# Side-chain chemistry at a minibinder interface with a DinB family protein

A surface that mixes hydrophobic side chains with charges of both signs poses a double problem: a binder must cover nonpolar groups while leaving nearby charges either paired or solvated. The largely helical site considered here, on a DinB family protein from a Trueperaceae bacterium, was such a surface. All structures and binding effects below were computational estimates, and confirming them would take experiments.

Target sequence: MDTLPDGYRYRGARALVILHERHMRHFLRIWHDADAADIALPETPDEDYASRAALLRHVLRAAGRYLVWTSEQLGLPDPAIEEPPEAEAIAEGADAYLEHVLERWRTPLADVPEERFGDRTYPVWGVSSTIEGVLEHAVVHPLRHTFQLEELLADRLT

Starting 65-residue minibinder: MDEKKEYAASYLKILARYAEQVKDPDERRKFEREVVRLRDSNLSSSGIIKEGKLLLKEILRFFSF

Computed backbone of the complex, before any changes:
Amino acid sequence: MDTLPDGYRYRGARALVILHERHMRHFLRIWHDADAADIALPETPDEDYASRAALLRHVLRAAGRYLVWTSEQLGLPDPAIEEPPEAEAIAEGADAYLEHVLERWRTPLADVPEERFGDRTYPVWGVSSTIEGVLEHAVVHPLRHTFQLEELLADRLT
Amino acid sequence: MDEKKEYAASYLKILARYAEQVKDPDERRKFEREVVRLRDSNLSSSGIIKEGKLLLKEILRFFSF
């Protein structure tokens, strides 16, 4: 599996970082399949669904934002995650950009003690959440979009 | 400790968190029961992860993000 350090103080955080990486890589693979099949996204006013490229950029950018936000709340150094390529270049740049994001995720949380992940709640996305809840959301977010694309691909066959 | 047990435990926590947030009370109770059934099952860690993904897919139909 992934070569994350064994020395995570909170093993739950290590598990979330690994699951996040797995779900992000799965999303990118399914996105490429959907793009190759010329899958149409549902028409909605949500700009994130304006094109497959917009959706890809949304998911990749969000992965960086979760870590930046978490680092700020925990008083950690800025993880220095670059902006993703623009929508016109994202399909060709996505693999390299994902590797950049995942590399930056590997270590910042390793020395954070367990209580920091659950000791406070923060206003985020119109709700209150702990740090662990935000990390769980980071894990779920790419998977939700993977499910959407998989359903569209499967519907093509029926 | 088996790393797959840690991943299965993370999936079960995620399932519980999202199931309890389903707004329709009948669907919420249904999903909460399914999460408990999975947690208490005789499945291996790999089986819990596989079935957990399927259950999470159904739960997430009730979310927009």
């Amino acid at each position: 599996m992934d070569t994350l350090p064994d020395g995570y103080r909170y093993r739950g955080a290590r598990a979330l970082v690994i699951l996040h990486e797995r779900h992000m890589r799965h999303f990118l693979r399914i996105w490429h399949d959907a793009d190759a099949a010329d899958i149409a996204l549902p028409e909605t006013p949500d700009e994130d669904y304006a094109s497959r490229a917009a959706l890809l950029r949304h998911v990749l950018r969000a992965a960086g934002r979760y870590l930046v936000w978490t680092s700020e709340q925990l008083g950690l150094p800025d993880p220095a995650i670059e902006e993703p390529p623009e929508a016109e270049a994202i399909a060709e740049g996505a693999d390299a950009y994902l590797e950049h994001v995942l590399e930056r995720w590997r270590t910042p949380l390793a020395d954070v003690p367990e209580e920091r992940f659950g000791d406070r709640t923060y206003p985020v996305w119109g709700v209150s959440s702990t740090i662990e809840g935000v990390l769980e959301h980071a894990v779920v977010h790419p998977l939700r979009h993977t499910f959407q694309l998989e359903e569209l691909l499967a519907d093509r066959l029926t | 400790m088996d790393e797959k047990k840690e991943y299965a435990a993370s999936y079960l926590k995620i399932l519980a968190r999202y199931a309890e947030q389903v707004k329709d009370p009948d669907e919420r109770r249904k999903f909460e029961r399914e999460v408990v059934r999975l947690r208490d099952s005789n499945l291996s860690s790999s089986g819990i992860i596989k079935e957990g993904k399927l259950l999470l897919k159904e739960i997430l139909r009730f979310f927009s993000f």

Each design was made from, and compared with, the best sequence up to that point, called the reference. Mutations always refer to the binder.

## Helix 1 and positions outside the contact surface

Tyr11Glu, in helix 1, weakened the modelled interaction. The tyrosine had rested against target Leu19 and His23 and hydrogen-bonded to the histidine, whereas glutamate found no lasting partner. A new salt bridge from binder Glu6 to target Arg14 apparently did not make up for the ring, and the starting sequence remained the reference.

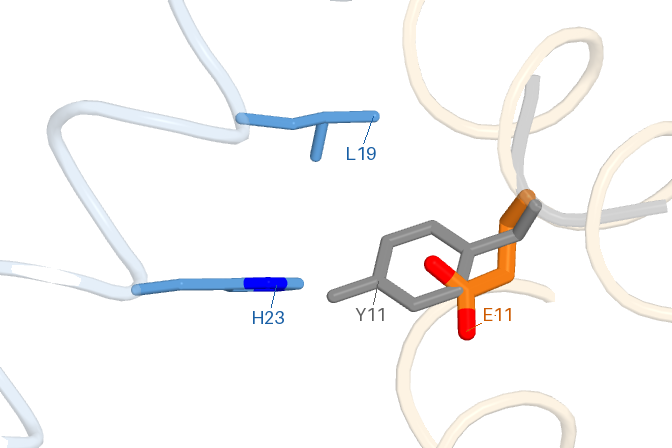
Tyr11Glu with target Leu19 and His23, showing the old side chain in gray, the new one in orange and target residues in blue. Here and below, any dashes link polar atoms that lie close in one sampled model; the text follows the consensus of the predictions, so the two can differ.

Glu3Asp/Val36Ala was predicted to be advantageous and became the reference. In helix 1, Glu3 had paired with target Arg14 but lay near the like-charged target Asp6. The shorter aspartate avoided that neighbour and bridged to both target Arg11 and Arg14. Position 36, in helix 2, held no stable target contact with either side chain. Better charge pairing was a plausible cause, although the mutations were not tested separately.

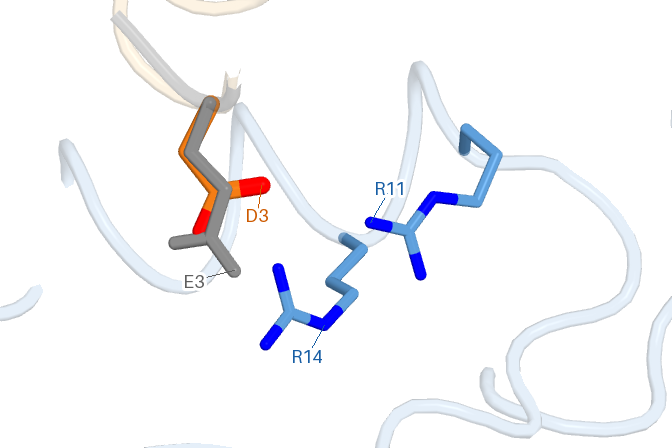
Glu3Asp with target Arg11 and Arg14.

With Asn42Gly, the modelled interaction became much stronger, and the mutation was carried forward. This loop position engaged the target neither before nor after, so contacts did not explain the gain. Glycine permits backbone angles unfavourable to other residues and may have eased the turn before helix 3.

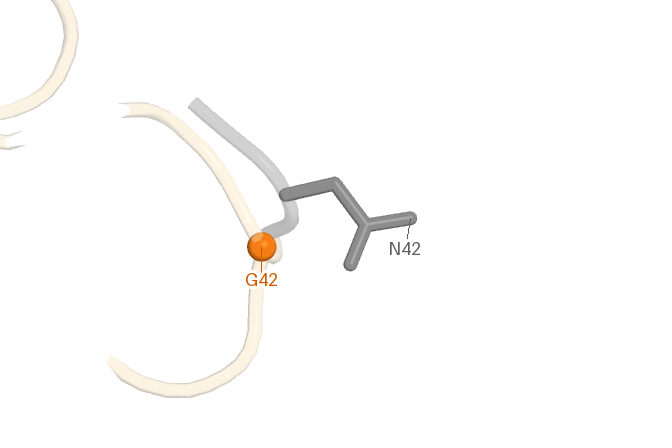
Asn42Gly, with no target residue near enough to be drawn.

Ser10Leu, in helix 1, was predicted to be damaging and was discarded. Serine had only grazed target Gly12, Ala15, Leu16 and Leu19, while leucine pressed against all but the glycine. However, binder Lys13 lost its hydrogen bond to target Tyr10, and binder Ile14 left target Val139. The extra bulk may have kept the helix from seating closely.

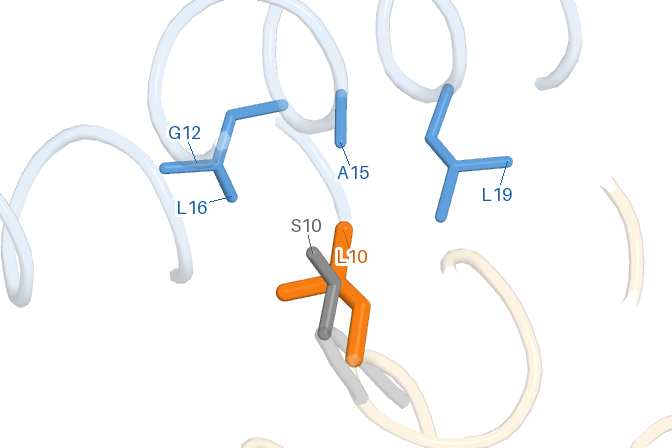
Ser10Leu with target Gly12, Ala15, Leu16 and Leu19.

One helical turn along, Lys13Leu made the modelled interaction much weaker. In the reference, lysine hydrogen-bonded to target Tyr10 and formed a salt bridge with target Glu132. Leucine could do neither and made no persistent contact, which probably accounted for the loss. Binder Glu6 gained a bridge to target Arg14, but binder Tyr7 and Leu60 lost their respective packing with target Ala15 and Phe147.

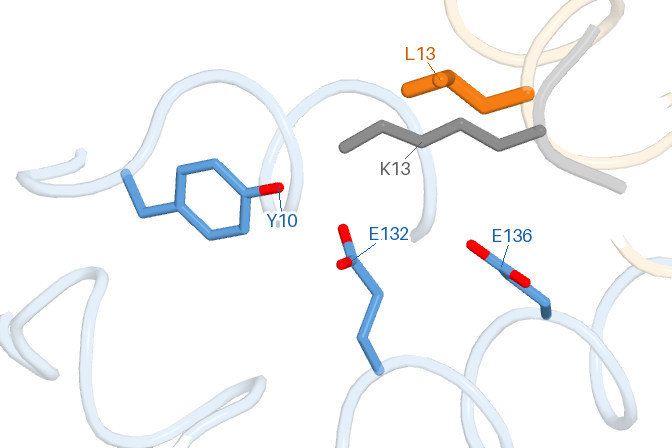
Lys13Leu with target Tyr10, Glu132 and Glu136.

## Helix 3 and the neighbouring face of helix 1

Lys53Leu, in helix 3, strengthened the modelled interaction and joined the reference. Lysine had lain against target Phe147; leucine instead met target Leu143, which binder Leu56 now also reached. An uncharged aliphatic side chain seemed to suit this hydrophobic patch better than one ending in a charge that needed solvation.

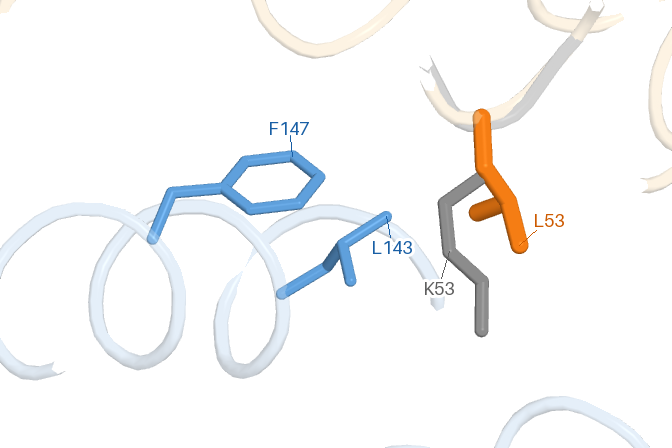
Lys53Leu with target Leu143 and Phe147.

Met1Glu/Tyr18Ser was predicted to be damaging. The binder's first residue had no regular target partner in either form. In helix 1, serine gave up the tyrosine's hydrogen bond to target His137 and its packing against target Val140. Binder Phe65 picked up target Pro42, Tyr49 and Gln148, while binder Lys13, Leu53 and Lys57 lost contacts. Removal of the ring was the likelier cause, but it was not isolated.

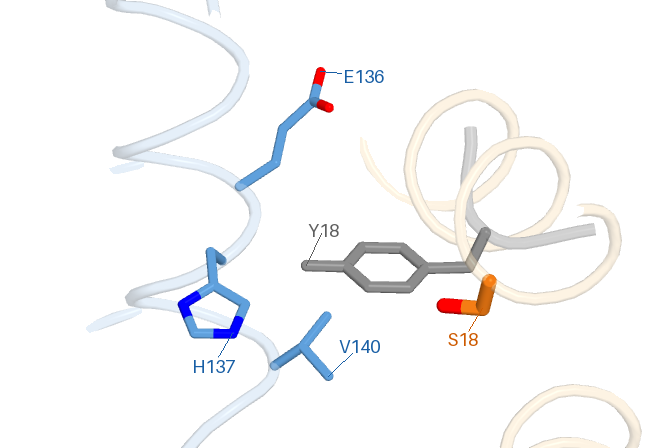
Tyr18Ser with target Glu136, His137 and Val140.

Ser45Ala was predicted to be tolerated, with essentially no change, and was not adopted. Neither side chain at this helix 3 position engaged the target, consistent with a dispensable hydroxyl.

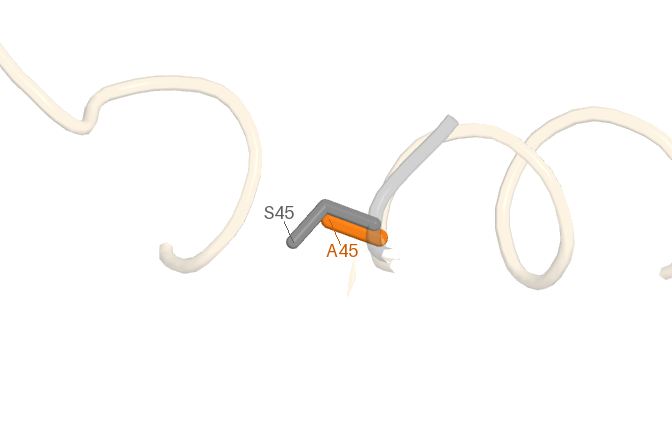
Ser45Ala, with no target residue within drawing range.

Leu60Val, also in helix 3, greatly weakened the modelled interaction. Leucine had spanned target Val140, Arg144 and Phe147. Valine kept the latter two and added a backbone hydrogen bond to the arginine, but no longer reached Val140. Binder Leu56 and Lys57 lost packing, and binder Phe65 lost its backbone hydrogen bond to target Arg144. Hydrophobicity was apparently insufficient without leucine's length and shape.

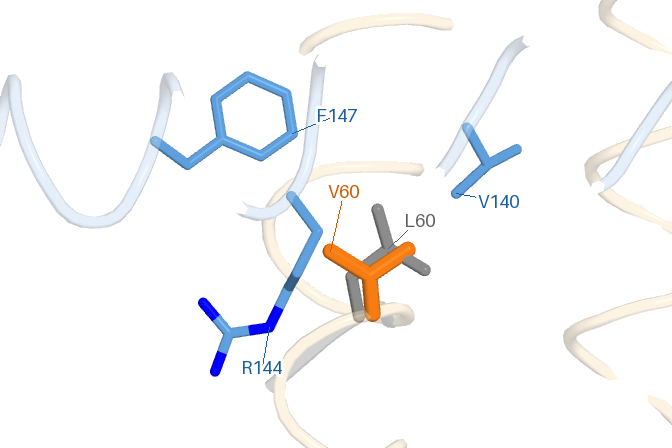
Leu60Val with target Val140, Arg144 and Phe147.

The Tyr18Met/Leu60Glu design was predicted to be severely damaging. Methionine still touched target Val140 but lacked the hydrogen bond to target His137. Glutamate formed a salt bridge with target Arg144 yet lost Val140, and binder Leu53 and Leu56 both left target Leu143. Placing a carboxylate among nonpolar groups may have cost more than the bridge returned, although either mutation could have contributed.

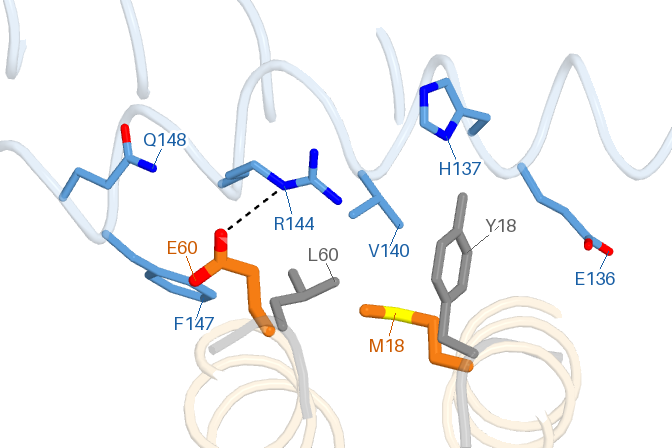
Tyr18Met/Leu60Glu with target Glu136, His137, Val140, Arg144, Phe147 and Gln148.

## Basic side chains facing target glutamates

Lys13Tyr left the modelled interaction far weaker. Tyrosine hydrogen-bonded to target Glu136 in place of lysine's links to target Tyr10 and Glu132. Nearby, binder Arg17 lost contact with target Gly133, and binder Tyr18 lost its bond to target His137. Together with Lys13Leu, this suggested a need for a flexible, positively charged side chain that a neutral hydrogen-bond donor did not meet.

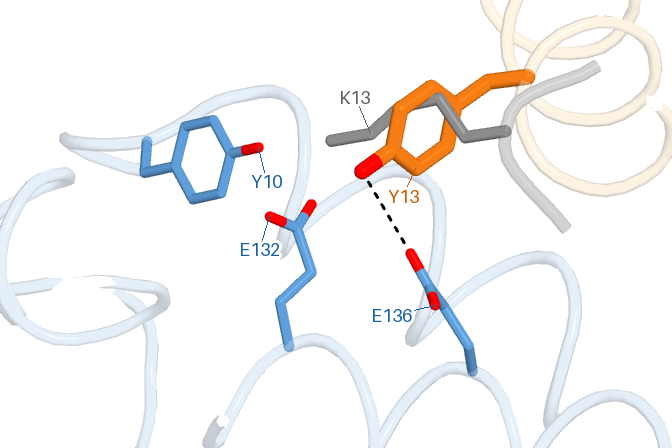
Lys13Tyr with target Tyr10, Glu132 and Glu136.

Arg61Ile, near the end of helix 3, was predicted to be highly damaging. Arginine had paired with target Glu151, whereas isoleucine merely brushed target Arg144. The bridge from binder Lys57 to the same glutamate also disappeared, as did the backbone hydrogen bond from binder Phe65 to target Arg144. The binder's arginine thus appeared to support a wider polar network.

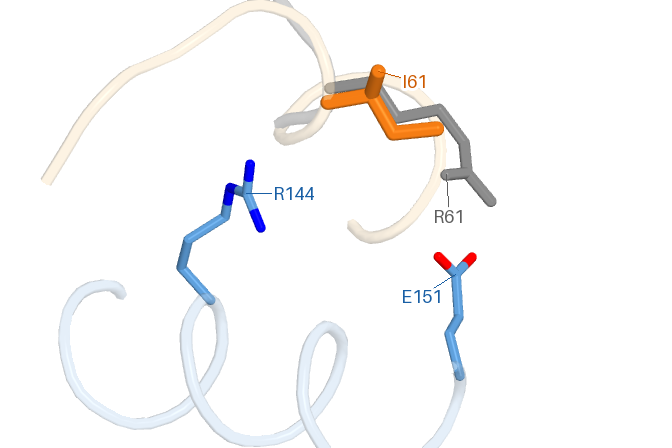
Arg61Ile with target Arg144 and Glu151.

## Nonpolar patches around target Leu143 and Leu19

For Leu53Trp/Leu60Gln, the modelled interaction was much weaker. The leucines had together covered target Val140, Leu143, Arg144 and Phe147. The mutant could not be placed reliably on the target, so its contacts offered no explanation and neither mutation could be singled out.

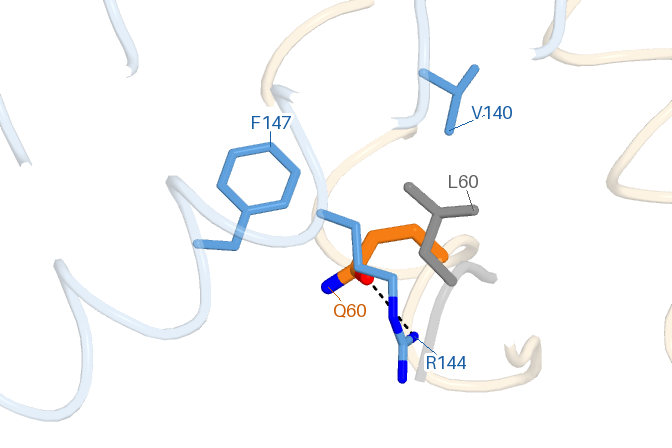
Leu60Gln with target Val140, Arg144 and Phe147.

Tyr7Leu/Tyr18Ala, both in helix 1, was predicted to be damaging. Leucine preserved the packing of binder Tyr7 against target Ala15, Ile18 and Leu19, but not Arg22. Alanine reached neither target His137 nor Val140. Binder Asp3 also lost its bridge to target Arg11, and binder Phe65 lost packing and a backbone hydrogen bond. This design alone could not apportion the loss between the mutations.

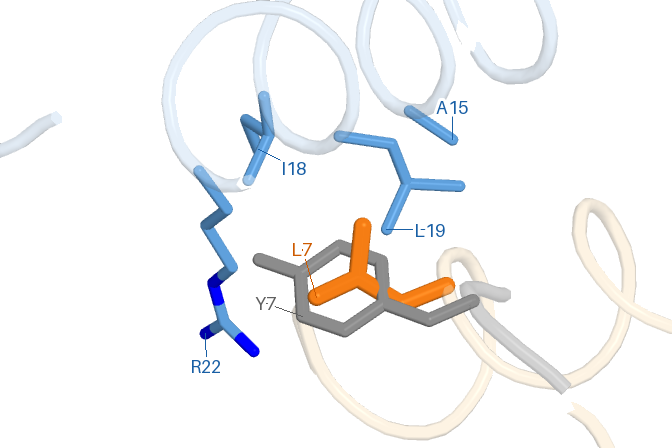
Tyr7Leu with target Ala15, Ile18, Leu19 and Arg22.

Leu53Val left the modelled interaction about unchanged, and leucine was retained. Valine contacted target Phe147 rather than Leu143, and binder Leu56 also lost target Leu143. The earlier benefit of replacing lysine therefore probably reflected aliphatic character more than that particular contact.

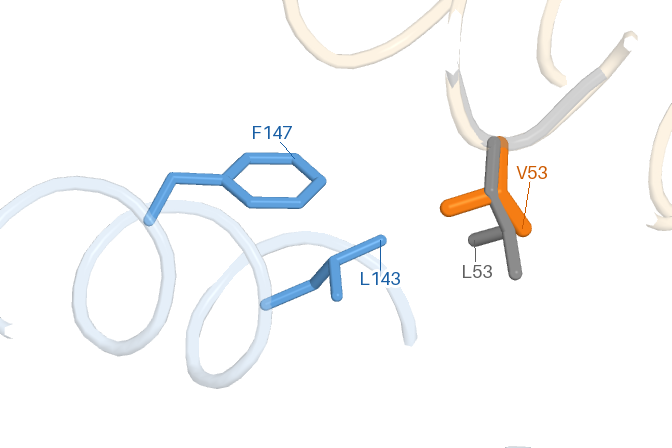
Leu53Val with target Leu143 and Phe147.

Tyr7Asn was predicted to be tolerated, with no clear gain or loss, so the reference stood. Of the tyrosine's packing partners, asparagine kept only target Leu19, and binder Asp3 lost its bridge to target Arg11. Those lost contacts apparently mattered little, which pointed, without proof, to Tyr18Ala as the costly part of Tyr7Leu/Tyr18Ala.

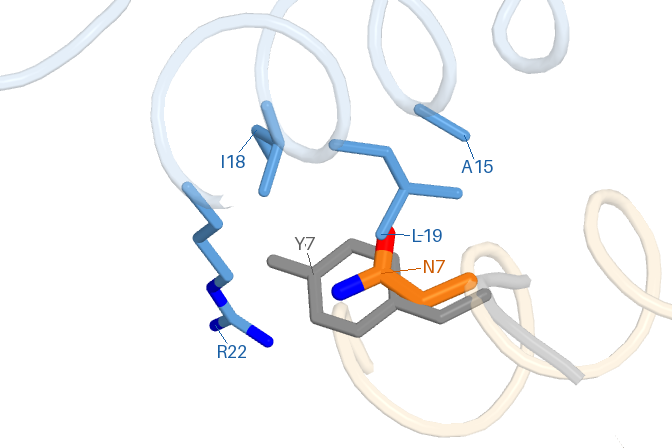
Tyr7Asn with target Ala15, Ile18, Leu19 and Arg22.

Leu53Trp on its own sharply weakened the modelled interaction. The indole retained target Leu143 and added target His26 and Phe147, but binder Tyr11 lost its packing against target His23, and binder Lys57 its bridge to target Glu151. The large ring may have won its local contacts by disturbing both binding helices.

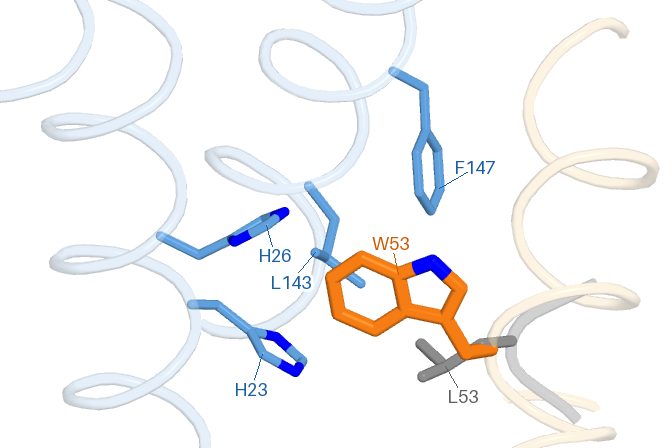
Leu53Trp with target His23, His26, Leu143 and Phe147.

## The interface as a whole

The best design carried Glu3Asp/Val36Ala/Asn42Gly/Lys53Leu. Its modelled interaction was much stronger than that of the starting binder, and its interface was predicted with confidence.

Final sequence: MDDKKEYAASYLKILARYAEQVKDPDERRKFEREVARLRDSGLSSSGIIKEGLLLLKEILRFFSF

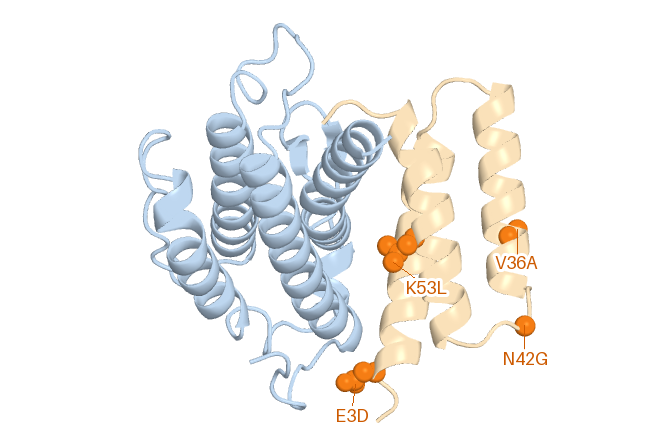
The final complex, with the target in pale blue, the binder in pale orange and side chains differing from the start as orange spheres.

The predictions favored close-fitting nonpolar side chains bordered by complementary charges. On binder helix 3, this meant Leu60 against target Val140, Arg144 and Phe147, leucine or valine at position 53, and Arg61 opposite target Glu151. On helix 1, they favored Tyr11 against target Leu19 and His23, Lys13 between target Tyr10 and Glu132, and a small residue such as serine at position 10. Binder Tyr18 beside target His137, and binder Asp3 near target Arg11 and Arg14, also seemed useful, although both positions were changed only in double mutants. Glycine was preferred at loop position 42 despite making no contact, while position 7 accepted asparagine and position 45 alanine.

The predictions argued against removing the positive charge at binder position 13 or 61, replacing Tyr11 with an acid, shortening Leu60 or, less certainly, making it polar. They also disfavored leucine at position 10 and tryptophan at 53, where added local packing came with a weaker modelled interaction overall.